Target, a ClbS/DfsB family four-helix bundle protein: MDREELLKQMHAGRERLNEALGRVDESRMTVPVLPNDWSVKDLVAHIGWWEQRITGLYTVLSRGELPGADNDMPVDALNARVYAENRDRSLAEVVRDERDAYQALLWLAESAPDDDLFNPDRFAWTEGEPFVRWIISNTYGHYDEHLPDLLVWLNT

Starting minibinder: MSRELEEEFERLLAENPERGRYTEAEIALARRMFVAIVEGYREGESDPEAALRRRLGIPSPFKARFELRAYRLAERLAEEYLAR

In silico complex, binder last:
Amino acid sequence: MDREELLKQMHAGRERLNEALGRVDESRMTVPVLPNDWSVKDLVAHIGWWEQRITGLYTVLSRGELPGADNDMPVDALNARVYAENRDRSLAEVVRDERDAYQALLWLAESAPDDDLFNPDRFAWTEGEPFVRWIISNTYGHYDEHLPDLLVWLNT
Amino acid sequence: MSRELEEEFERLLAENPERGRYTEAEIALARRMFVAIVEGYREGESDPEAALRRRLGIPSPFKARFELRAYRLAERLAEEYLAR
């Protein structure tokens, strides 16, 4: 994978997510219609937190610093905490923050050196994986994980 | 069959000079991932990440370092096992 393909896939994934979210009436965004009693707002907050986390991770690693201990926690523990911390936030705040988090990741994908994104040895912390794998798993890869549940509900 | 593979995992882990670098929680997850990867391979699935998705419901090991570290251990030991 190179930068051109990454950006193409990020844009395509964003279109899929936005198309599905655009089918949700605003008055239904806070109703717990998804698995585990999640609302669409909870899903947006969840996606945005992971997007923002990856930008923060890159910043720390590019400075040669060690990421905080939260980066070593299991995903399920992080998800439970994020759900609890965000469920009382307003819809407008959650939507705005997710859009800002995606734009920051898009800027990172557009502007970071190729070596930072694609060299598997660039950062020791990533255990021999190129950083781009983290961008993918927390943008279009992440949207595609949740889209089936959203689409099942939208088509009932 | 999964008991047999778990026993093989433990034998391979015991011989691995890097085993001390992993926490008990990472090893526990790696054991499950190892079984999924090897069982997937025996059923025609050569992609370890696809085996994790289908057999464990783990969409990606690239969200937190905990899952990545477990995956690295599991992938290495599965590769070693399947090379026999």
């Amino acid at each position: 994978m190179d930068r051109e393909e990454l950006l193409k896939q990020m844009h395509a994934g964003r279109e899929r997510l936005n198309e599905a979210l655009g089918r949700v009436d605003e008055s239904r965004m806070t109703v717990p219609v998804l698995p585990n009693d999640w609302s669409v707002k909870d899903l947006v907050a969840h996606i945005g937190w992971w997007e923002q986390r990856i930008t923060g991770l890159y910043t720390v690693l590019s400075r040669g610093e060690l990421p905080g201990a939260d980066n070593d926690m299991p995903v399920d523990a992080l998800n439970a905490r994020v759900y609890a911390e965000n469920r009382d936030r307003s819809l407008a705040e959650v939507v705005r923050d997710e859009r800002d988090a995606y734009q920051a990741l898009l800027w990172l994908a557009e502007s970071a050196p190729d070596d930072d994104l694609f060299n598997p040895d660039r950062f020791a912390w990533t255990e021999g994986e190129p950083f781009v794998r983290w961008i993918i798993s927390n943008t279009y890869g992440h949207y595609d994980e949740h889209l089936p549940d959203l689409l099942v509900w939208l088509n009932t | 069959m999964s008991r047999e593979l778990e026993e093989e995992f433990e034998r391979l882990l015991a011989e691995n000079p890097e085993r001390g670098r992993y926490t008990e929680a990472e090893i526990a997850l790696a054991r499950r991932m190892f079984v999924a990867i090897v069982e997937g391979y025996r059923e025609g699935e050569s992609d370890p990440e696809a085996a994790l998705r289908r057999r464990l419901g783990i969409p990606s090991p690239f969200k937190a370092r905990f899952e990545l570290r477990a995956y690295r251990l599991a992938e290495r030991l599965a590769e070693e096992y399947l090379a026999r």

Every structure and every effect on binding described here is a computational estimate, not a measurement.

## Step 1

Q: Is the E49T+F62Y+E67I+R69W variant expected to keep, gain or lose binding?

A: It is likely to lose a great deal. In the starting design, binder E49 and R69 form salt bridges with target R133 and E127. Removing both charges may explain the loss, though the variant cannot be placed reliably. The starting design remains the parent, the design on which the next substitutions are made.

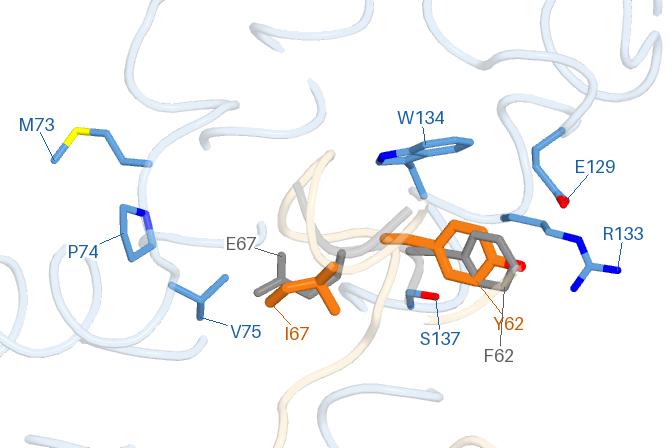
F62Y and E67I, old side chains gray and new ones orange, with target P74, V75, E129 and R133 in blue. These views use one predicted model apiece and draw its polar contacts as dashes; a bond that most other predictions lack is treated as absent in the text.

## Step 2

Q: Judge P59I+F62H+K63A+E67S: does predicted binding drop?

A: Yes, it drops, and the binding geometry is uncertain. The parent's K63 touches target W50, hydrogen-bonds to the S137 backbone and pairs with E145. Alanine lacks that reach and charge, which probably contributes.

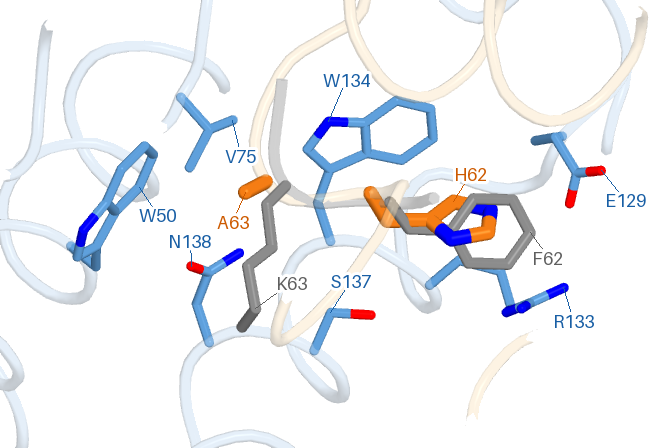
K63A and F62H with target W50, E129, R133 and S137.

## Step 3

Q: Does E49R+K63Q+F66L+R69V improve complementarity at the interface?

A: No, modelled binding worsens sharply, with no trustworthy placement. Arginine at binder position 49 may repel target R133, while K63Q and R69V remove the partners of target E145 and E127.

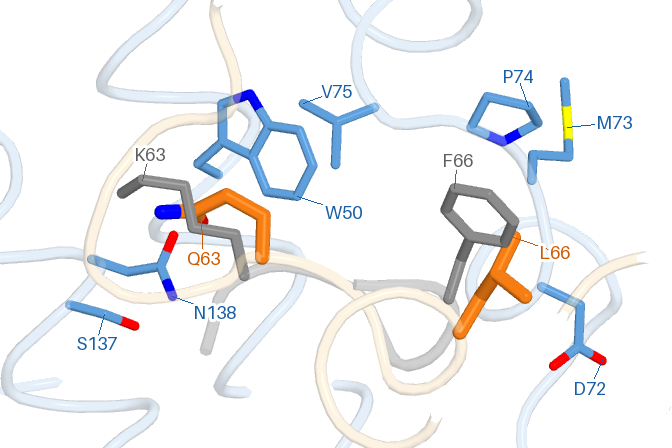
K63Q and F66L with target W50, P74 and S137.

## Step 4

Q: Is predicted binding worse or better with F62L+F66L+E67Q+L68I?

A: Much worse. In the parent, F62 lies against target E129 and R133, F66 against target P74, and L68 against target W134. Their replacements stay hydrophobic, so shape may matter, but binder position 67 also loses its charge and the new contacts are unresolved.

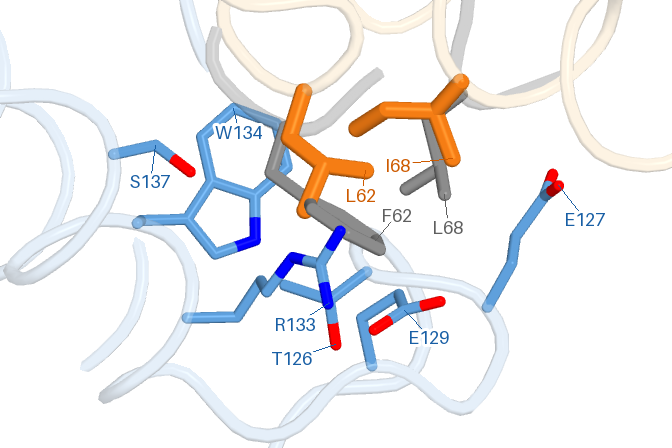
L68I and F62L with target E127, E129, R133 and W134.

## Step 5

Q: How would you describe the expected impact of F62E+A64W+L68R+R72K on binding?

A: Strongly negative, most likely. No dependable arrangement emerges. Binder A64 grazes target N71, M73 and V75, where tryptophan may not fit, and two hydrophobic binder contacts, F62 and L68, become charged.

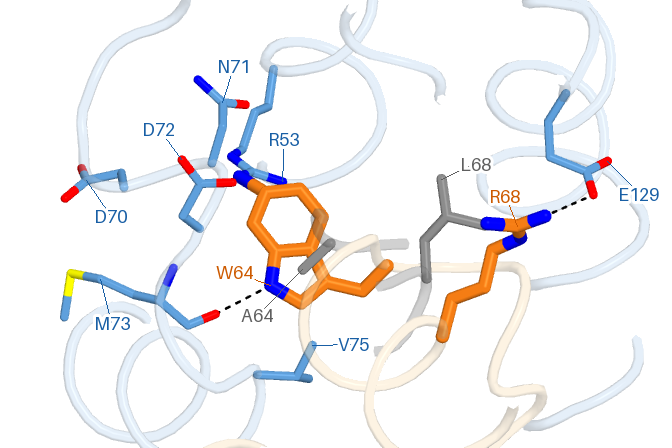
A64W and L68R with target N71, M73, V75 and E129.

## Step 6

Q: Could you tell me whether E26I+V35A+A64S+E67D loses or gains affinity relative to the parent?

A: It gains a great deal of predicted affinity and becomes the parent. Where alanine only brushes the surface, binder S64 hydrogen-bonds to the backbone of target N71 and M73. A small hydroxyl seems well suited to these backbone groups. The shorter binder D67 keeps its hydrogen bond to the target V75 backbone but leaves P74.

Nearby, binder F62 gains contact with target W134. Binder K63 gains target V75 and N138 while losing its bridge to E145, and binder L68 leaves target T126 and E127. Binder positions 26 and 35 make no steady contact before or after, so A64S and E67D are the likelier causes, though neither is tested alone.

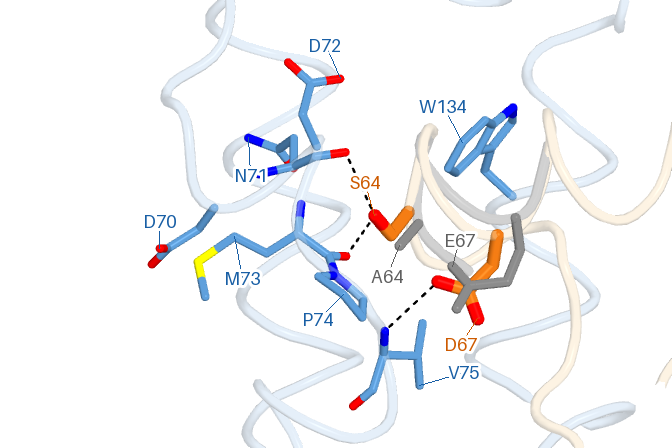
A64S and E67D with target N71, M73, P74 and V75.

## Step 7

Q: Is G57K+F66L+L68Y+R72H expected to keep, gain or lose binding?

A: It is likely to lose heavily. Binder L66 and Y68 retain their predecessors' partners, and position 57 stays out of contact. Binder H72, however, loses arginine's salt bridge to target E129 and hydrogen bond to the E127 backbone, and binder S64 releases target N71. These polar losses plausibly contribute.

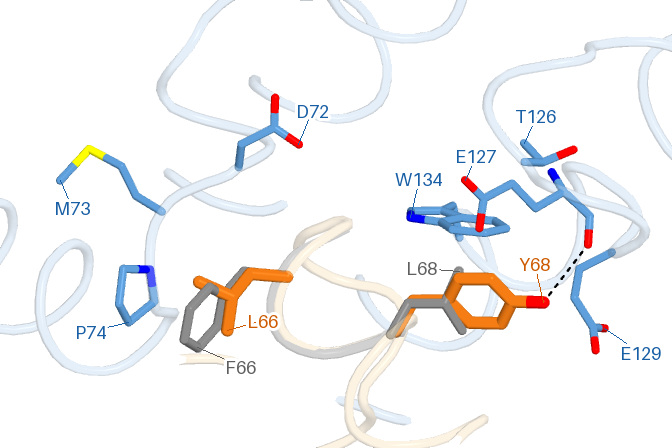
F66L and L68Y with target M73, P74, E129 and W134.

## Step 8

Q: Judge S60V+K63R+D67L+R72A: does modelled binding drop?

A: Yes, steeply. Binder R63 gains a salt bridge to target E145, but V60 and L67 give up hydrogen bonds to target S137 and V75. Binder A72 falls out of contact, and E49 loses its bridge to target R133. The new contacts apparently cannot repay those losses.

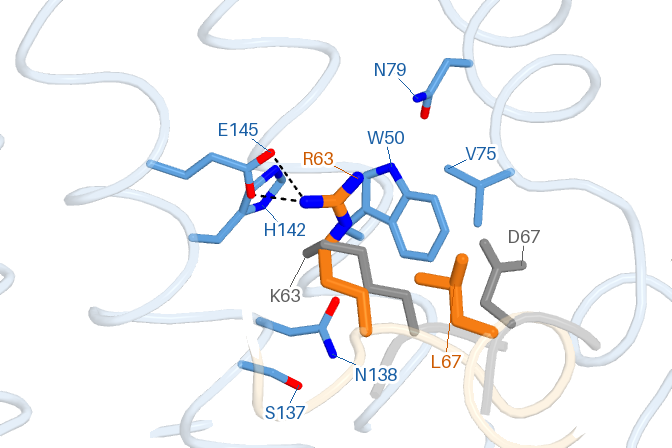
K63R and D67L with target W50, V75, H142 and E145.

## Step 9

Q: Does E49F+P59Y+S60P+K63P improve the fit to the target?

A: No, predicted binding worsens greatly, and the docking is unclear. Two new prolines may distort the binder loop that reaches target S137 and N138, and phenylalanine cannot form a salt bridge with target R133.

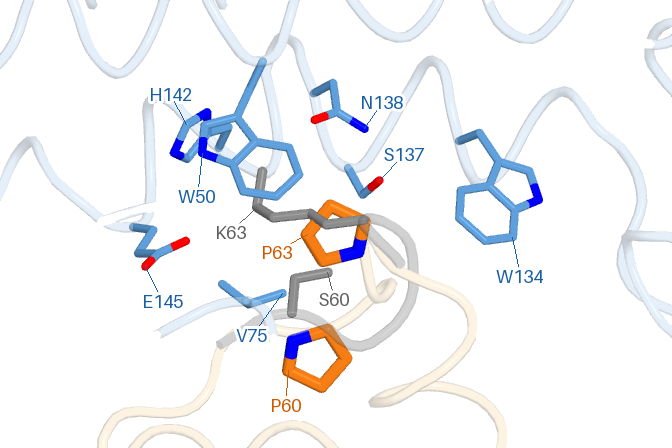
K63P and S60P with target W50, S137, N138 and H142.

## Step 10

Q: Is computed binding worse or better with R53M+F62Y+R65P+D67E?

A: Far worse, with no reliable structure of the complex. The parent's R65 pairs with target D72 and E127 and shares a backbone hydrogen bond with target N71. Proline has neither a charge nor a backbone NH, making it a reasonable suspect.

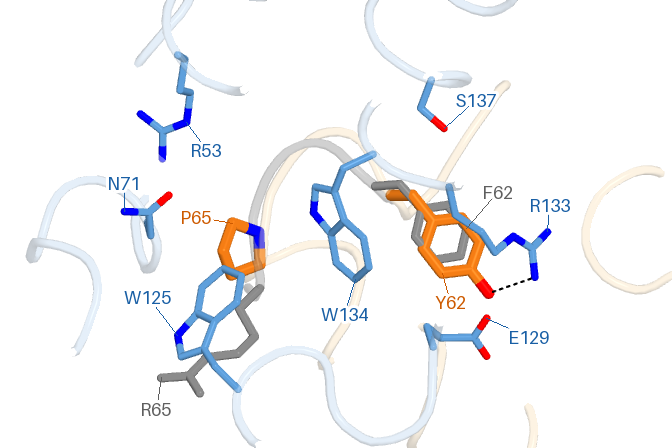
R65P and F62Y with target N71, W125, R133 and W134.

## Step 11

Q: What impact is E49K+K63P+D67E+R72M predicted to have on binding?

A: A large negative one, most likely. The variant's position is uncertain, but it reverses the charge facing target R133, removes the one facing target E129, and loses the lysine resting on target W50.

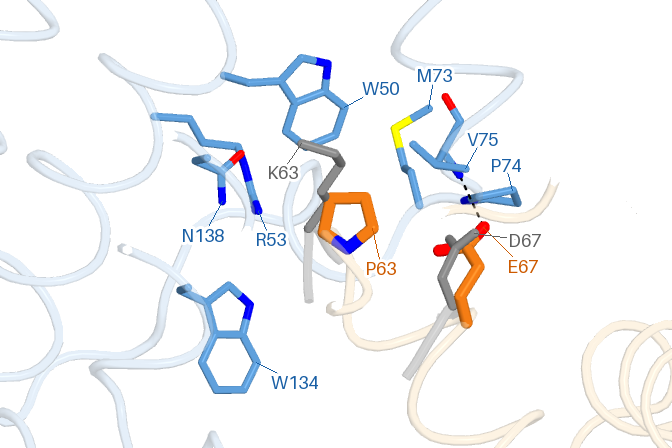
K63P and D67E with target W50, V75 and N138.

## Step 12

Q: Does F62P+K63P+S64A+D67E lose or gain affinity relative to the parent?

A: It loses much predicted affinity and cannot be placed with confidence. Alanine lacks the hydroxyl that binder S64 offers the target backbone at N71 and M73, and consecutive prolines probably reshape the binder loop.

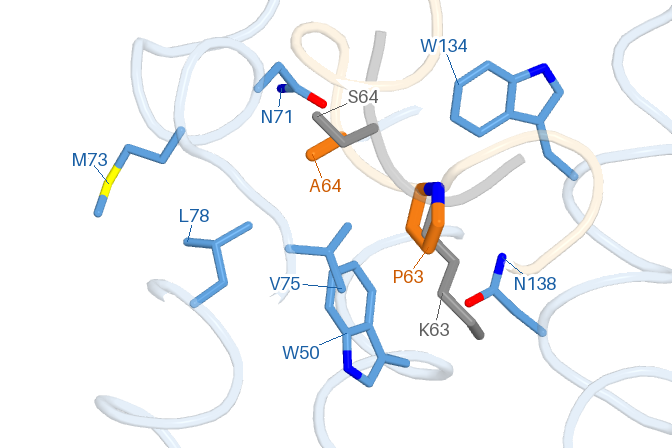
K63P and S64A with target W50, N71, M73 and N138.

## Step 13

Q: Should we expect P59I+F62Y+R65K+R72H to keep, gain or lose binding?

A: It is expected to lose binding. Binder Y62 keeps phenylalanine's contacts, and position 59 shifts from target V75 to H142, E145 and H146. Binder K65 still pairs with target E127 but not D72, H72 replaces the salt bridge to target E129 with a hydrogen bond, and S64 releases target N71. Weaker pairing with the target's acidic residues may be the cost.

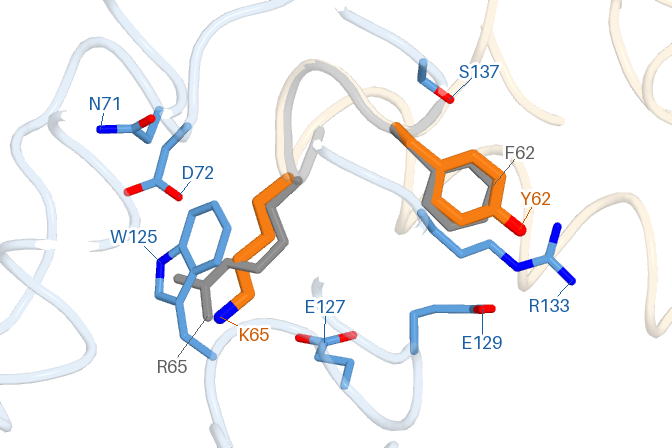
R65K and F62Y with target D72, E127, E129 and R133.

## Step 14

Q: Judge K63E+R65Y+F66I+R72F: does predicted binding drop?

A: Yes, it drops sharply, leaving the geometry in doubt. The binder loses the arginines that pair with target D72, E127 and E129, and its new glutamate may be repelled by target E145.

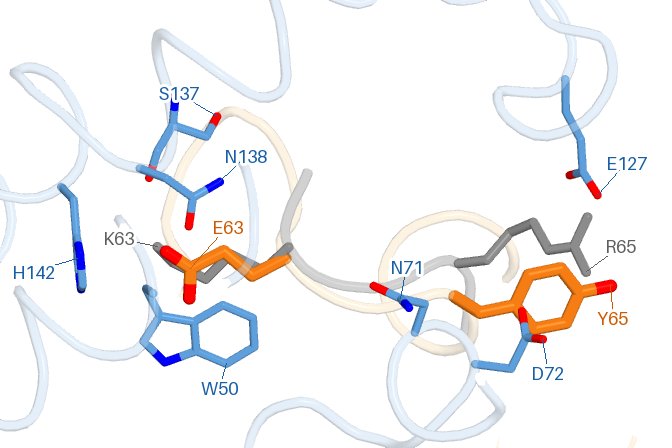
K63E and R65Y, laid onto the parent's pose, with target W50, D72, E127 and N138.

## Step 15

Q: Does R65Q+F66L+D67A+R69F improve complementarity with the target?

A: No, computed binding is far worse, and no clear binding mode appears. Binder R65 and R69 both pair with target E127, so neutralizing them probably leaves that acid without a partner.

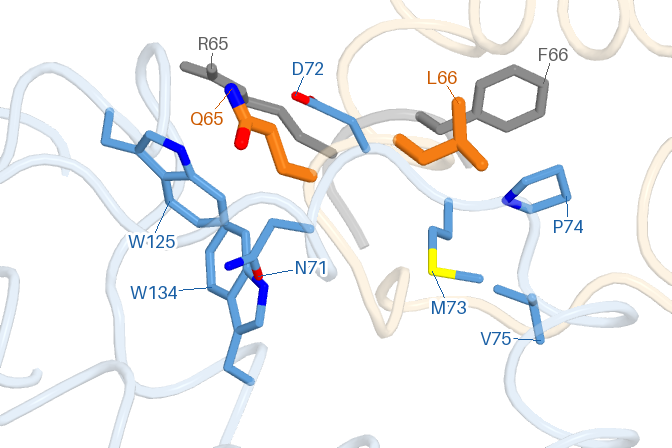
R65Q and F66L with target N71, D72, P74 and W125.

## Step 16

Q: Is expected binding worse or better with E49D+F62L+R65F+R72N?

A: Much worse. The new contacts are uncertain, but neutral residues at binder positions 65 and 72 cannot keep the salt bridges to target D72, E127 and E129. Binder D49 keeps its charge yet may fall short of target R133.

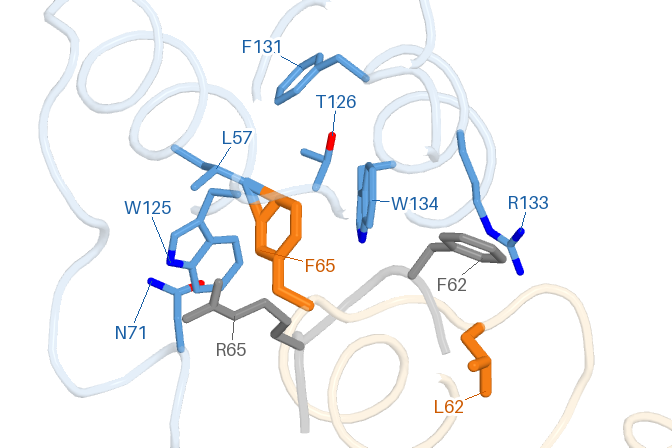
R65F and F62L with target N71, W125, R133 and W134.

## Step 17

Q: How would you describe the predicted impact of N16T+E18A+R53K+L68V on binding?

A: Positive, most likely, and the variant becomes the parent. Binder V68 rests against target E129 and W134 as leucine does, so a smaller hydrophobic group appears sufficient. Binder K53 now just brushes target D144 and E145, while positions 16 and 18 stay out of contact.

Elsewhere, the backbone of binder S60 gains a hydrogen bond to target E145, and binder K63 trades its bond to target N138 for a salt bridge with E145. Binder F66 adds target D72, while R65 stops packing against target E127 but keeps the salt bridge. Closer engagement of E145 may help, though the contacts do not single out any one substitution.

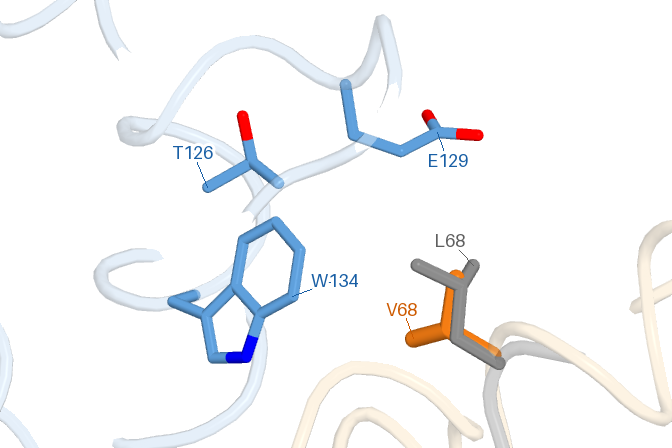
L68V with target T126, E129 and W134.

## What the predictions favor

The best design comes from step 17. It carries E26I+V35A+A64S+E67D and N16T+E18A+R53K+L68V, and is predicted to bind far better than the start.

Its sequence: MSRELEEEFERLLAETPARGRYTEAIIALARRMFAAIVEGYREGESDPEAALKRRLGIPSPFKSRFDVRAYRLAERLAEEYLAR

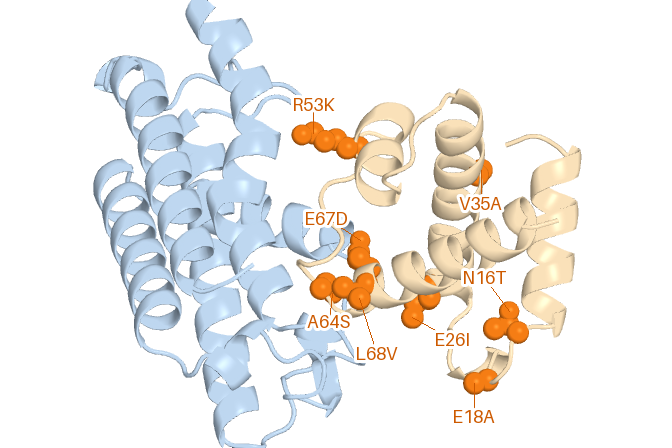
The whole final complex, target pale blue and binder pale orange, with side chains that differ from the start as orange spheres.

Binder positions 60 to 72, spanning a loop and the start of the fourth helix, carry most of the interface. Because substitutions always come in groups, the preference at any single position is an inference.

The predictions favor matched charges: binder arginines at 65, 69 and 72 for target D72, E127 and E129, glutamate at 49 for target R133, and lysine at 63 to lie against target W50 and reach E145. They favor short polar side chains for hydrogen bonding: serine at 60 for target S137, and serine at 64 and aspartate at 67 for the target backbone at N71, M73 and V75. For packing, they favor phenylalanine at 62 against target R133 and W134, phenylalanine at 66 against target M73 and P74, and valine or leucine at 68 against target W134.

They disfavor combinations that remove or reverse the paired charges, add prolines between binder positions 60 and 65, put bulk at 64, or place charges at the packing positions.